The target is a DUF2695 domain-containing protein from Nocardioidaceae. Its binding site combines helix and strand residues with several loops.

Target sequence: MVDDGPGAQHVLDPQEGECVLCFAARAVAGLGCDGTPRWLERFVHVRVPPATGAVRRLSAAGECDCVVTGVRWTLVREQLVRDVHTDELSRPDRMPPCAGVRRTSGRPCRHWQRVRPGSRPVTPG

Starting binder, a 63-residue miniprotein: NRLYRFAIRAYRNFFRAKLRRAKSPRLRRLIRRYMRLMDRAGDDYDAAYRIYEEYMREARRLQ

Predicted starting complex, target first:
Amino acid sequence: MVDDGPGAQHVLDPQEGECVLCFAARAVAGLGCDGTPRWLERFVHVRVPPATGAVRRLSAAGECDCVVTGVRWTLVREQLVRDVHTDELSRPDRMPPCAGVRRTSGRPCRHWQRVRPGSRPVTPG
Amino acid sequence: NRLYRFAIRAYRNFFRAKLRRAKSPRLRRLIRRYMRLMDRAGDDYDAAYRIYEEYMREARRLQ
Repeated sequence: MVDDGPGAQHVLDPQEGECVLCFAARAVAGLGCDGTPRWLERFVHVRVPPATGAVRRLSAAGECDCVVTGVRWTLVREQLVRDVHTDELSRPDRMPPCAGVRRTSGRPCRHWQRVRPGSRPVTPG
Repeated sequence: NRLYRFAIRAYRNFFRAKLRRAKSPRLRRLIRRYMRLMDRAGDDYDAAYRIYEEYMREARRLQ
């Protein structure tokens, strides 16, 4: 039986080698964000339970999975799409496959970079 | 710049999700106020950032 109903599954687990941010982005896309960092916390629980500070290293207090994966972290330039007519950079329609991390890693893979607090990813045009 | 639009959409998703969870009338009023400010900010990333940060400060005071 295929279980594909909305909200029928909120047990989505990281894949082998998948990093915390690729997992959270995939989970938000598939099952949504509930205003908490539930997917980051799920990653830690399943993959790296001793790393009790891992979510705090990725986020500020109160930030949800959407803000962490969409604002606090961004894809490195090599994984962004450039419109050749307008020069605009954008996130790809399909997320790139995770670059892979060690089984015990709570860190993002090399596709992600942190956005400095107060910084912007690009100057407005 | 589509990176700005992605980030602003994340902020809007944040507010919608927080409103779904909030039970306190005081907190719900705060969230709705900041959602309106975020909507009025449009594609202005600097405004969206300031609105989000101010919301976070005020929401912490209601705990």

The binder's first helix runs from target Leu89 past Val67 to Asp34, while its third helix meets target Arg72 and Arg120. All structures and outcomes here are computed, not measured. Each trial mutates the baseline, the best binder so far.

## Trial 1: Positions 17 and 53

How would binding shift with alanine 17 to tyrosine and glutamate 53 to arginine? It is predicted to weaken greatly, leaving no reliable pose. Tyrosine may crowd target Asp34, where alanine rests, and arginine would replace a salt bridge to target Arg72 with a like charge. Either could be responsible.

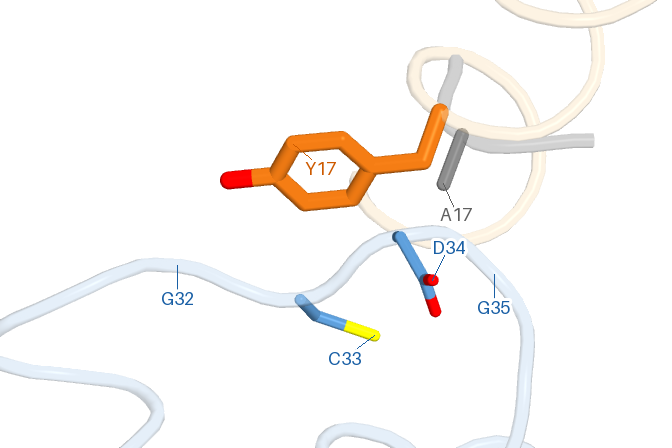
Alanine 17 to tyrosine, with the old side chain gray, the new one orange, and target residues including Cys33 and Asp34 blue. Throughout, dashed lines are the polar contacts of just the one model drawn; the text goes by what most predictions agree on, which may be fewer bonds.

## Trial 2: Position 56

Does methionine 56 to threonine hurt or help? It hurts predicted binding. Methionine lies against target Gly62, whereas threonine makes no lasting contact, probably because it is too short.

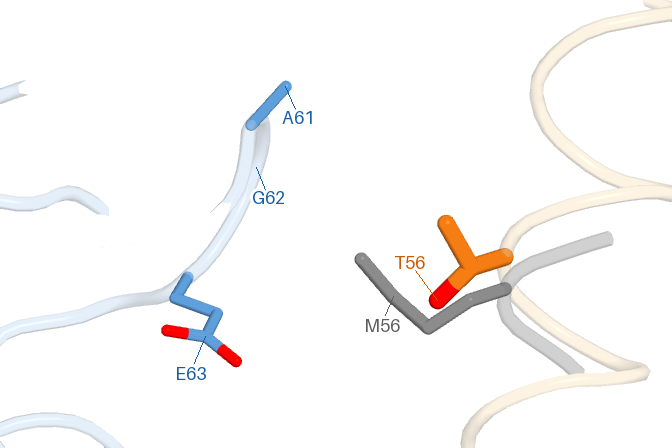
Methionine 56 to threonine, with target Ala61, Gly62 and Glu63.

## Trial 3: Position 52

Which way does binding move with tyrosine 52 to tryptophan? Downward: predicted binding deteriorates. The ring trades target Val67 for Glu63, plausibly a poorer partner for a large hydrophobic surface.

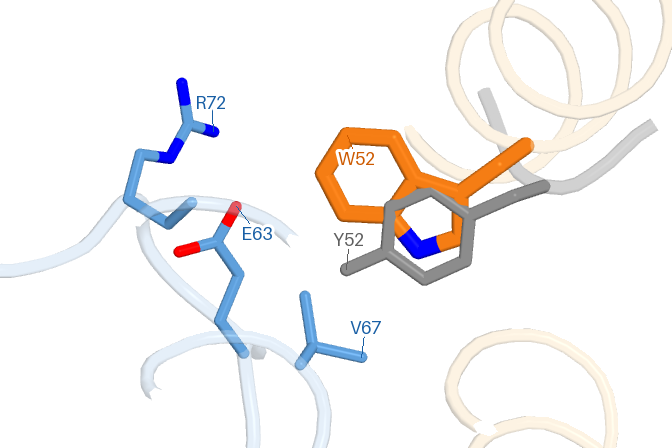
Tyrosine 52 to tryptophan, with target Glu63, Val67 and Arg72.

## Trial 4: Positions 3 and 6

Could leucine 3 to glutamate and phenylalanine 6 to serine weaken the interaction? Yes, a large loss is predicted, with no dependable pose. Leucine nestles against target Leu80, Leu89 and Ser90, and phenylalanine against target Gly70 and Arg91. The polar replacements together probably undo that packing.

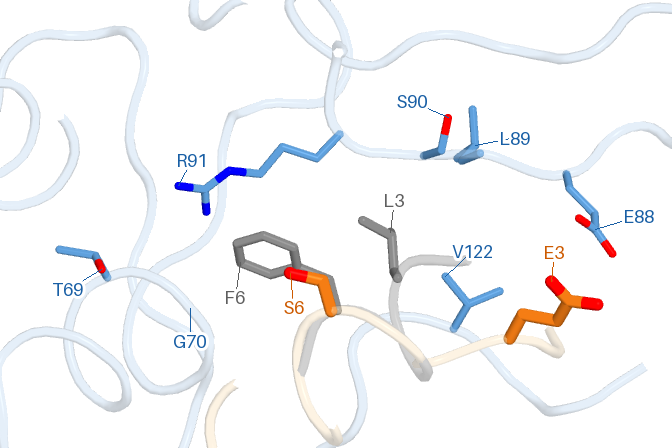
Leucine 3 to glutamate and phenylalanine 6 to serine, laid onto the baseline's pose beside target Gly70, Leu89 and Arg91.

## Trial 5: Positions 4 and 56

Are tyrosine 4 to arginine and methionine 56 to leucine tolerated without loss of affinity? No, predicted affinity falls. Arginine keeps tyrosine's contact with target Pro121 but brings positive charge near target Arg120. Leucine gives up target Gly62 and only grazes Ala61. Repulsion and lost packing may both contribute.

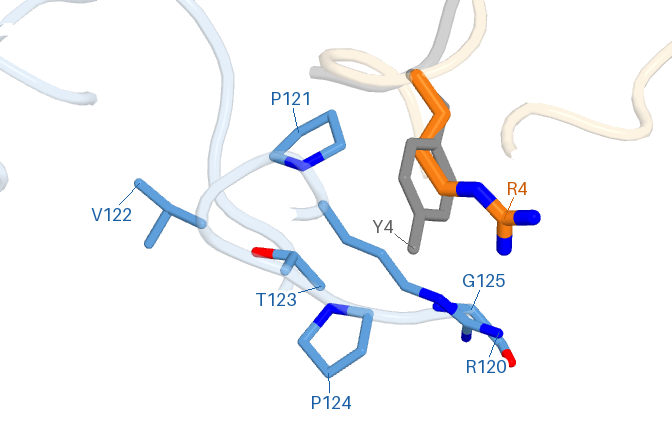
Tyrosine 4 to arginine, with target Arg120 and Pro121.

## Trial 6: Positions 4 and 52

How would binding shift with tyrosine 4 to tryptophan and tyrosine 52 to valine? It is expected to weaken sharply, and the pose becomes uncertain. Tryptophan may fit poorly beside target Arg120, or valine may fall short of target Val67.

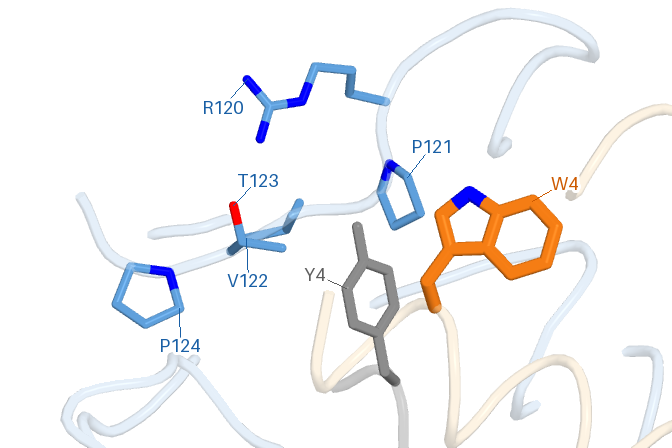
Tyrosine 4 to tryptophan, with target Arg120, Pro121 and Thr123.

## Trial 7: Positions 10 and 46

Do alanine 10 to glycine and aspartate 46 to glutamate hurt or help? They hurt predicted binding badly, and no convincing pose emerges. Glycine removes the methyl group touching target Cys66 and may loosen the helix. The longer glutamate may misalign the salt bridge to target Arg120.

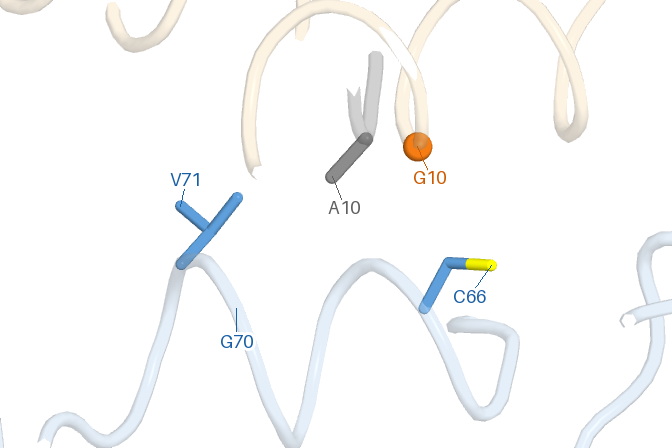
Alanine 10 to glycine, with target Cys66, Gly70 and Val71.

## Trial 8: Positions 17 and 22

Which way does binding move with alanine 17 to glycine and alanine 22 to serine? Upward: predicted binding improves, and both mutations enter the baseline. Where alanine presses on target Asp34, glycine only brushes Asp34 and Gly35. Binder position 22, in a loop, has no steady contact before or after. Elsewhere, binder Tyr52 gains a hydrogen bond to target Glu63. The binder may settle more comfortably, but neither mutation can be credited alone.

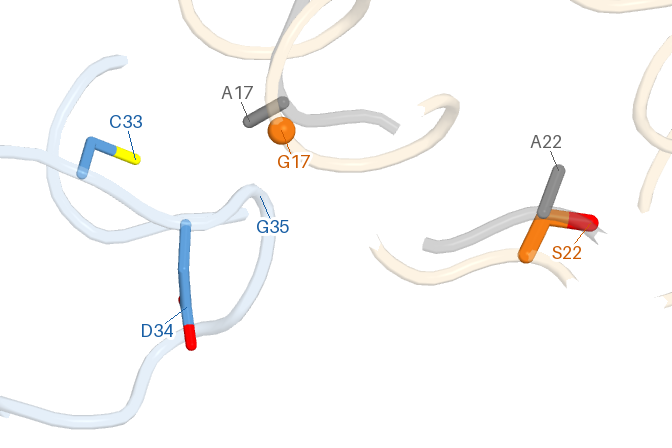
Alanine 17 to glycine and alanine 22 to serine, with target Cys33, Asp34 and Gly35.

## Trial 9: Positions 7 and 20

Could alanine 7 to tyrosine and arginine 20 to asparagine weaken the interaction? Yes, they are predicted to weaken it. Tyrosine packs more fully against target Gly70 and Pro121, while asparagine loses a light touch on target Cys33. These contacts do not clearly explain the decline.

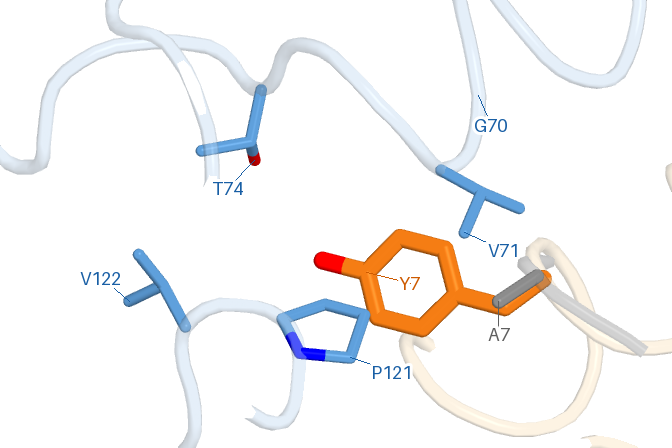
Alanine 7 to tyrosine, with target Gly70, Val71 and Pro121.

## Trial 10: Position 6

Is phenylalanine 6 to threonine tolerated without loss of affinity? Yes, predicted affinity is about the same, and the baseline keeps phenylalanine. Threonine only skims target Gly70 and Arg91, suggesting that the ring's fuller packing there adds little.

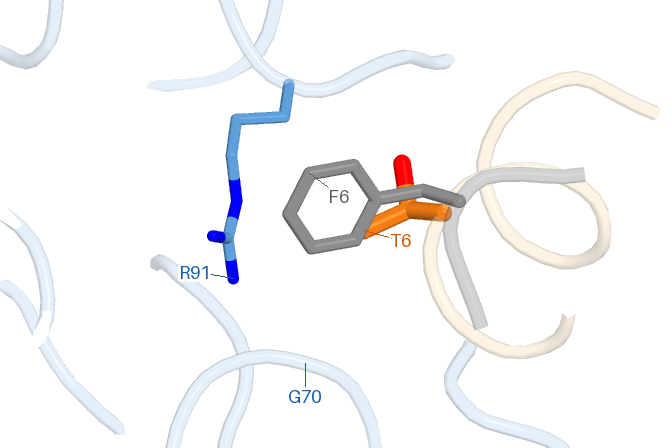
Phenylalanine 6 to threonine, with target Gly70 and Arg91.

## Trial 11: Positions 1 and 20

How would binding shift with asparagine 1 to arginine and arginine 20 to lysine? It is predicted to weaken. Position 1 goes from grazing target Glu88 to packing against it with a backbone hydrogen bond, but lysine loses the faint contact with target Cys33. Both trials that replace binder Arg20 fare worse, hinting that it matters, though neither isolates it.

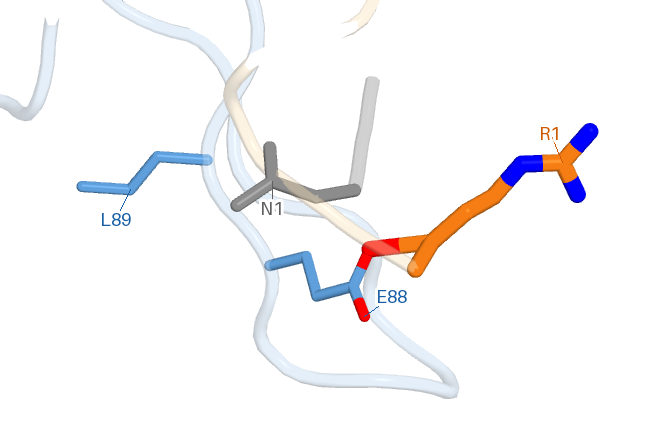
Asparagine 1 to arginine, with target Glu88 and Leu89.

## Trial 12: Position 14

Does phenylalanine 14 to tryptophan hurt or help? It hurts predicted binding severely, and the binder can no longer be placed reliably. Phenylalanine fits against target Cys64 and Val67, where a double ring is probably too bulky.

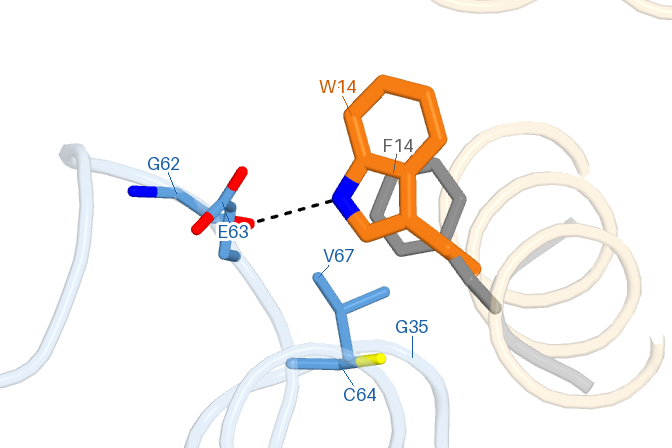
Phenylalanine 14 to tryptophan, with target Cys64 and Val67.

## Trial 13: Positions 3 and 46

Which way does binding move with leucine 3 to arginine and aspartate 46 to glutamate? Steeply downward, by prediction. Arginine abandons target Leu80, Leu89, Ser90 and Val122 and scarcely reaches Glu88. Glutamate loses the salt bridge to target Arg120 despite keeping the charge, so length seems to matter. The two effects cannot be separated.

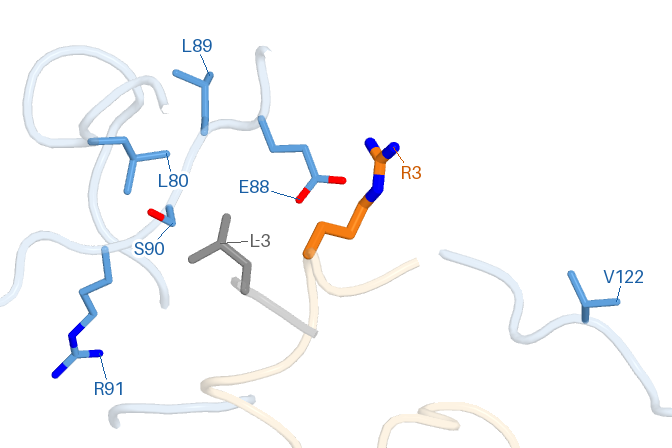
Leucine 3 to arginine, with target Leu80, Glu88, Leu89 and Val122.

## Trial 14: Position 17

Could glycine 17 to asparagine weaken the interaction? Yes, it is expected to. Asparagine packs against target Asp34 and Gly35, which glycine only brushes, and hydrogen-bonds to the backbone of target Cys33. However, binder Asn13 loses contact with target Cys66, so added bulk may nudge the helix out of place.

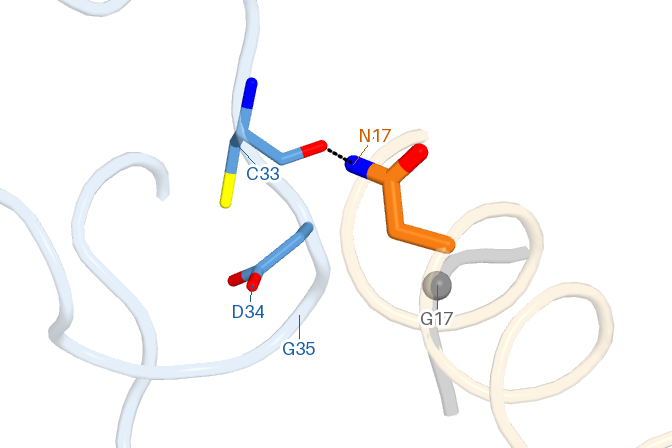
Glycine 17 to asparagine, with target Cys33, Asp34 and Gly35.

## Trial 15: Position 14

Is phenylalanine 14 to histidine tolerated without loss of affinity? No, computed affinity drops. Both rings touch target Cys64 and Val67, but the smaller, more polar histidine probably suits this nonpolar patch less well. Taken with tryptophan, it suggests that both size and hydrophobicity count.

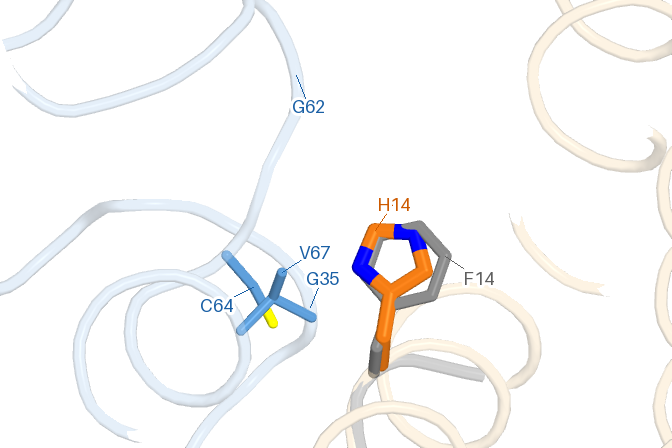
Phenylalanine 14 to histidine, with target Cys64 and Val67.

## Trial 16: Position 4

How would binding shift with tyrosine 4 to glutamate? It is predicted to strengthen, and the mutation joins the baseline. Tyrosine's hydrogen bond to target Arg120 gives way to a salt bridge, and glutamate packs against both Arg120 and Pro121. Charge pairing is the likely reason, consistent with the poorer variants carrying arginine or tryptophan here.

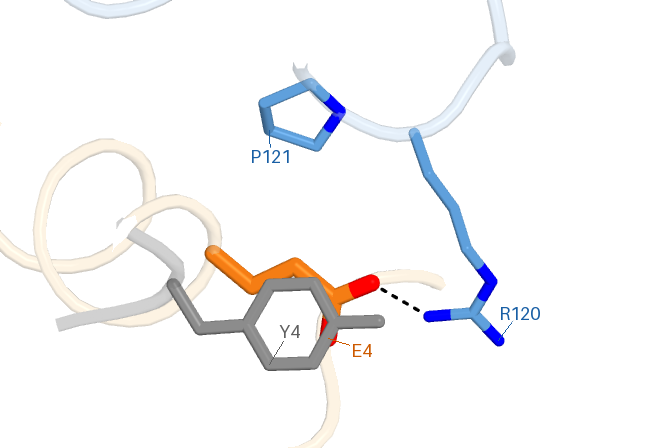
Tyrosine 4 to glutamate, with target Arg120 and Pro121.

## Trial 17: Positions 52 and 53

Do tyrosine 52 to arginine and glutamate 53 to alanine hurt or help? They hurt predicted binding greatly. Arginine forms a salt bridge with target Glu63 but gives up target Val67 and sits near the positive target Arg72. Alanine removes the salt bridge to that same Arg72. Together these costs appear to outweigh the new pairing.

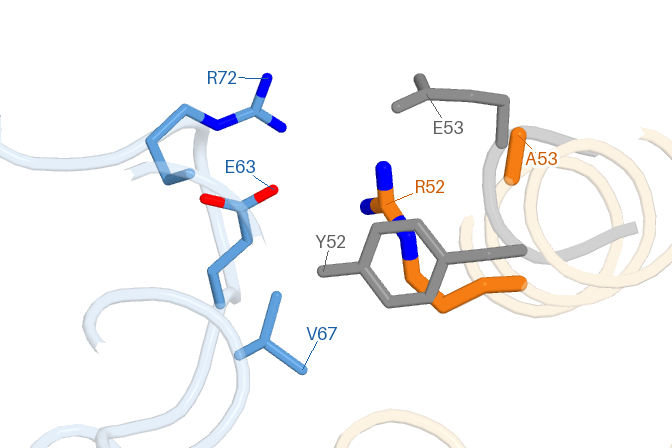
Tyrosine 52 to arginine and glutamate 53 to alanine, with target Glu63, Val67 and Arg72.

## What the target wants

The best design comes from trial 16 and is predicted to bind far better than the start, with a confidently modelled interface. It carries tyrosine 4 to glutamate, alanine 17 to glycine and alanine 22 to serine.

Final binder: NRLERFAIRAYRNFFRGKLRRSKSPRLRRLIRRYMRLMDRAGDDYDAAYRIYEEYMREARRLQ

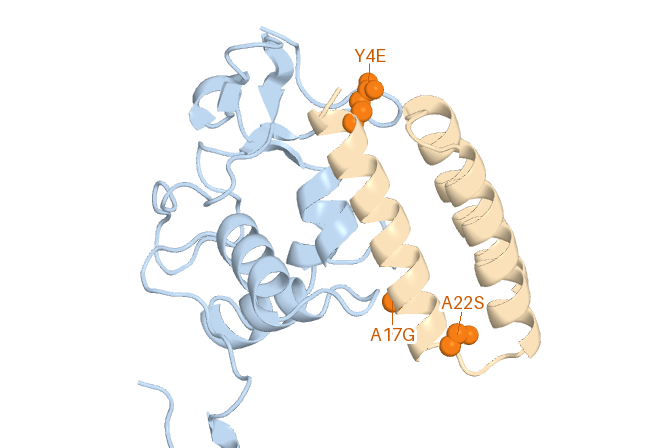
The final complex, with the target pale blue, the binder pale orange, and side chains that differ from the start as orange spheres.

The predictions favor well-fitted nonpolar side chains on the binder's first helix: Phe14 against target Cys64 and Val67, and probably Leu3 against target Leu80, Leu89 and Val122. On the third helix, they favor Tyr52, which reaches target Glu63 and Val67, and methionine over threonine at 56.

They also favor acidic residues facing the target's arginines: binder Glu4 and Asp46 for Arg120, and binder Glu53 for Arg72. Of these, only Glu4 is tested alone. Support for keeping binder Leu3, Ala10 and Arg20 likewise comes from paired mutations. Position 17 does best small, while position 6 accepts phenylalanine or threonine.

The predictions argue against charge at position 3, positive charge at 4, 52 or 53, a larger or more polar ring at 14, and bulk at 17, even when the new side chain adds contacts.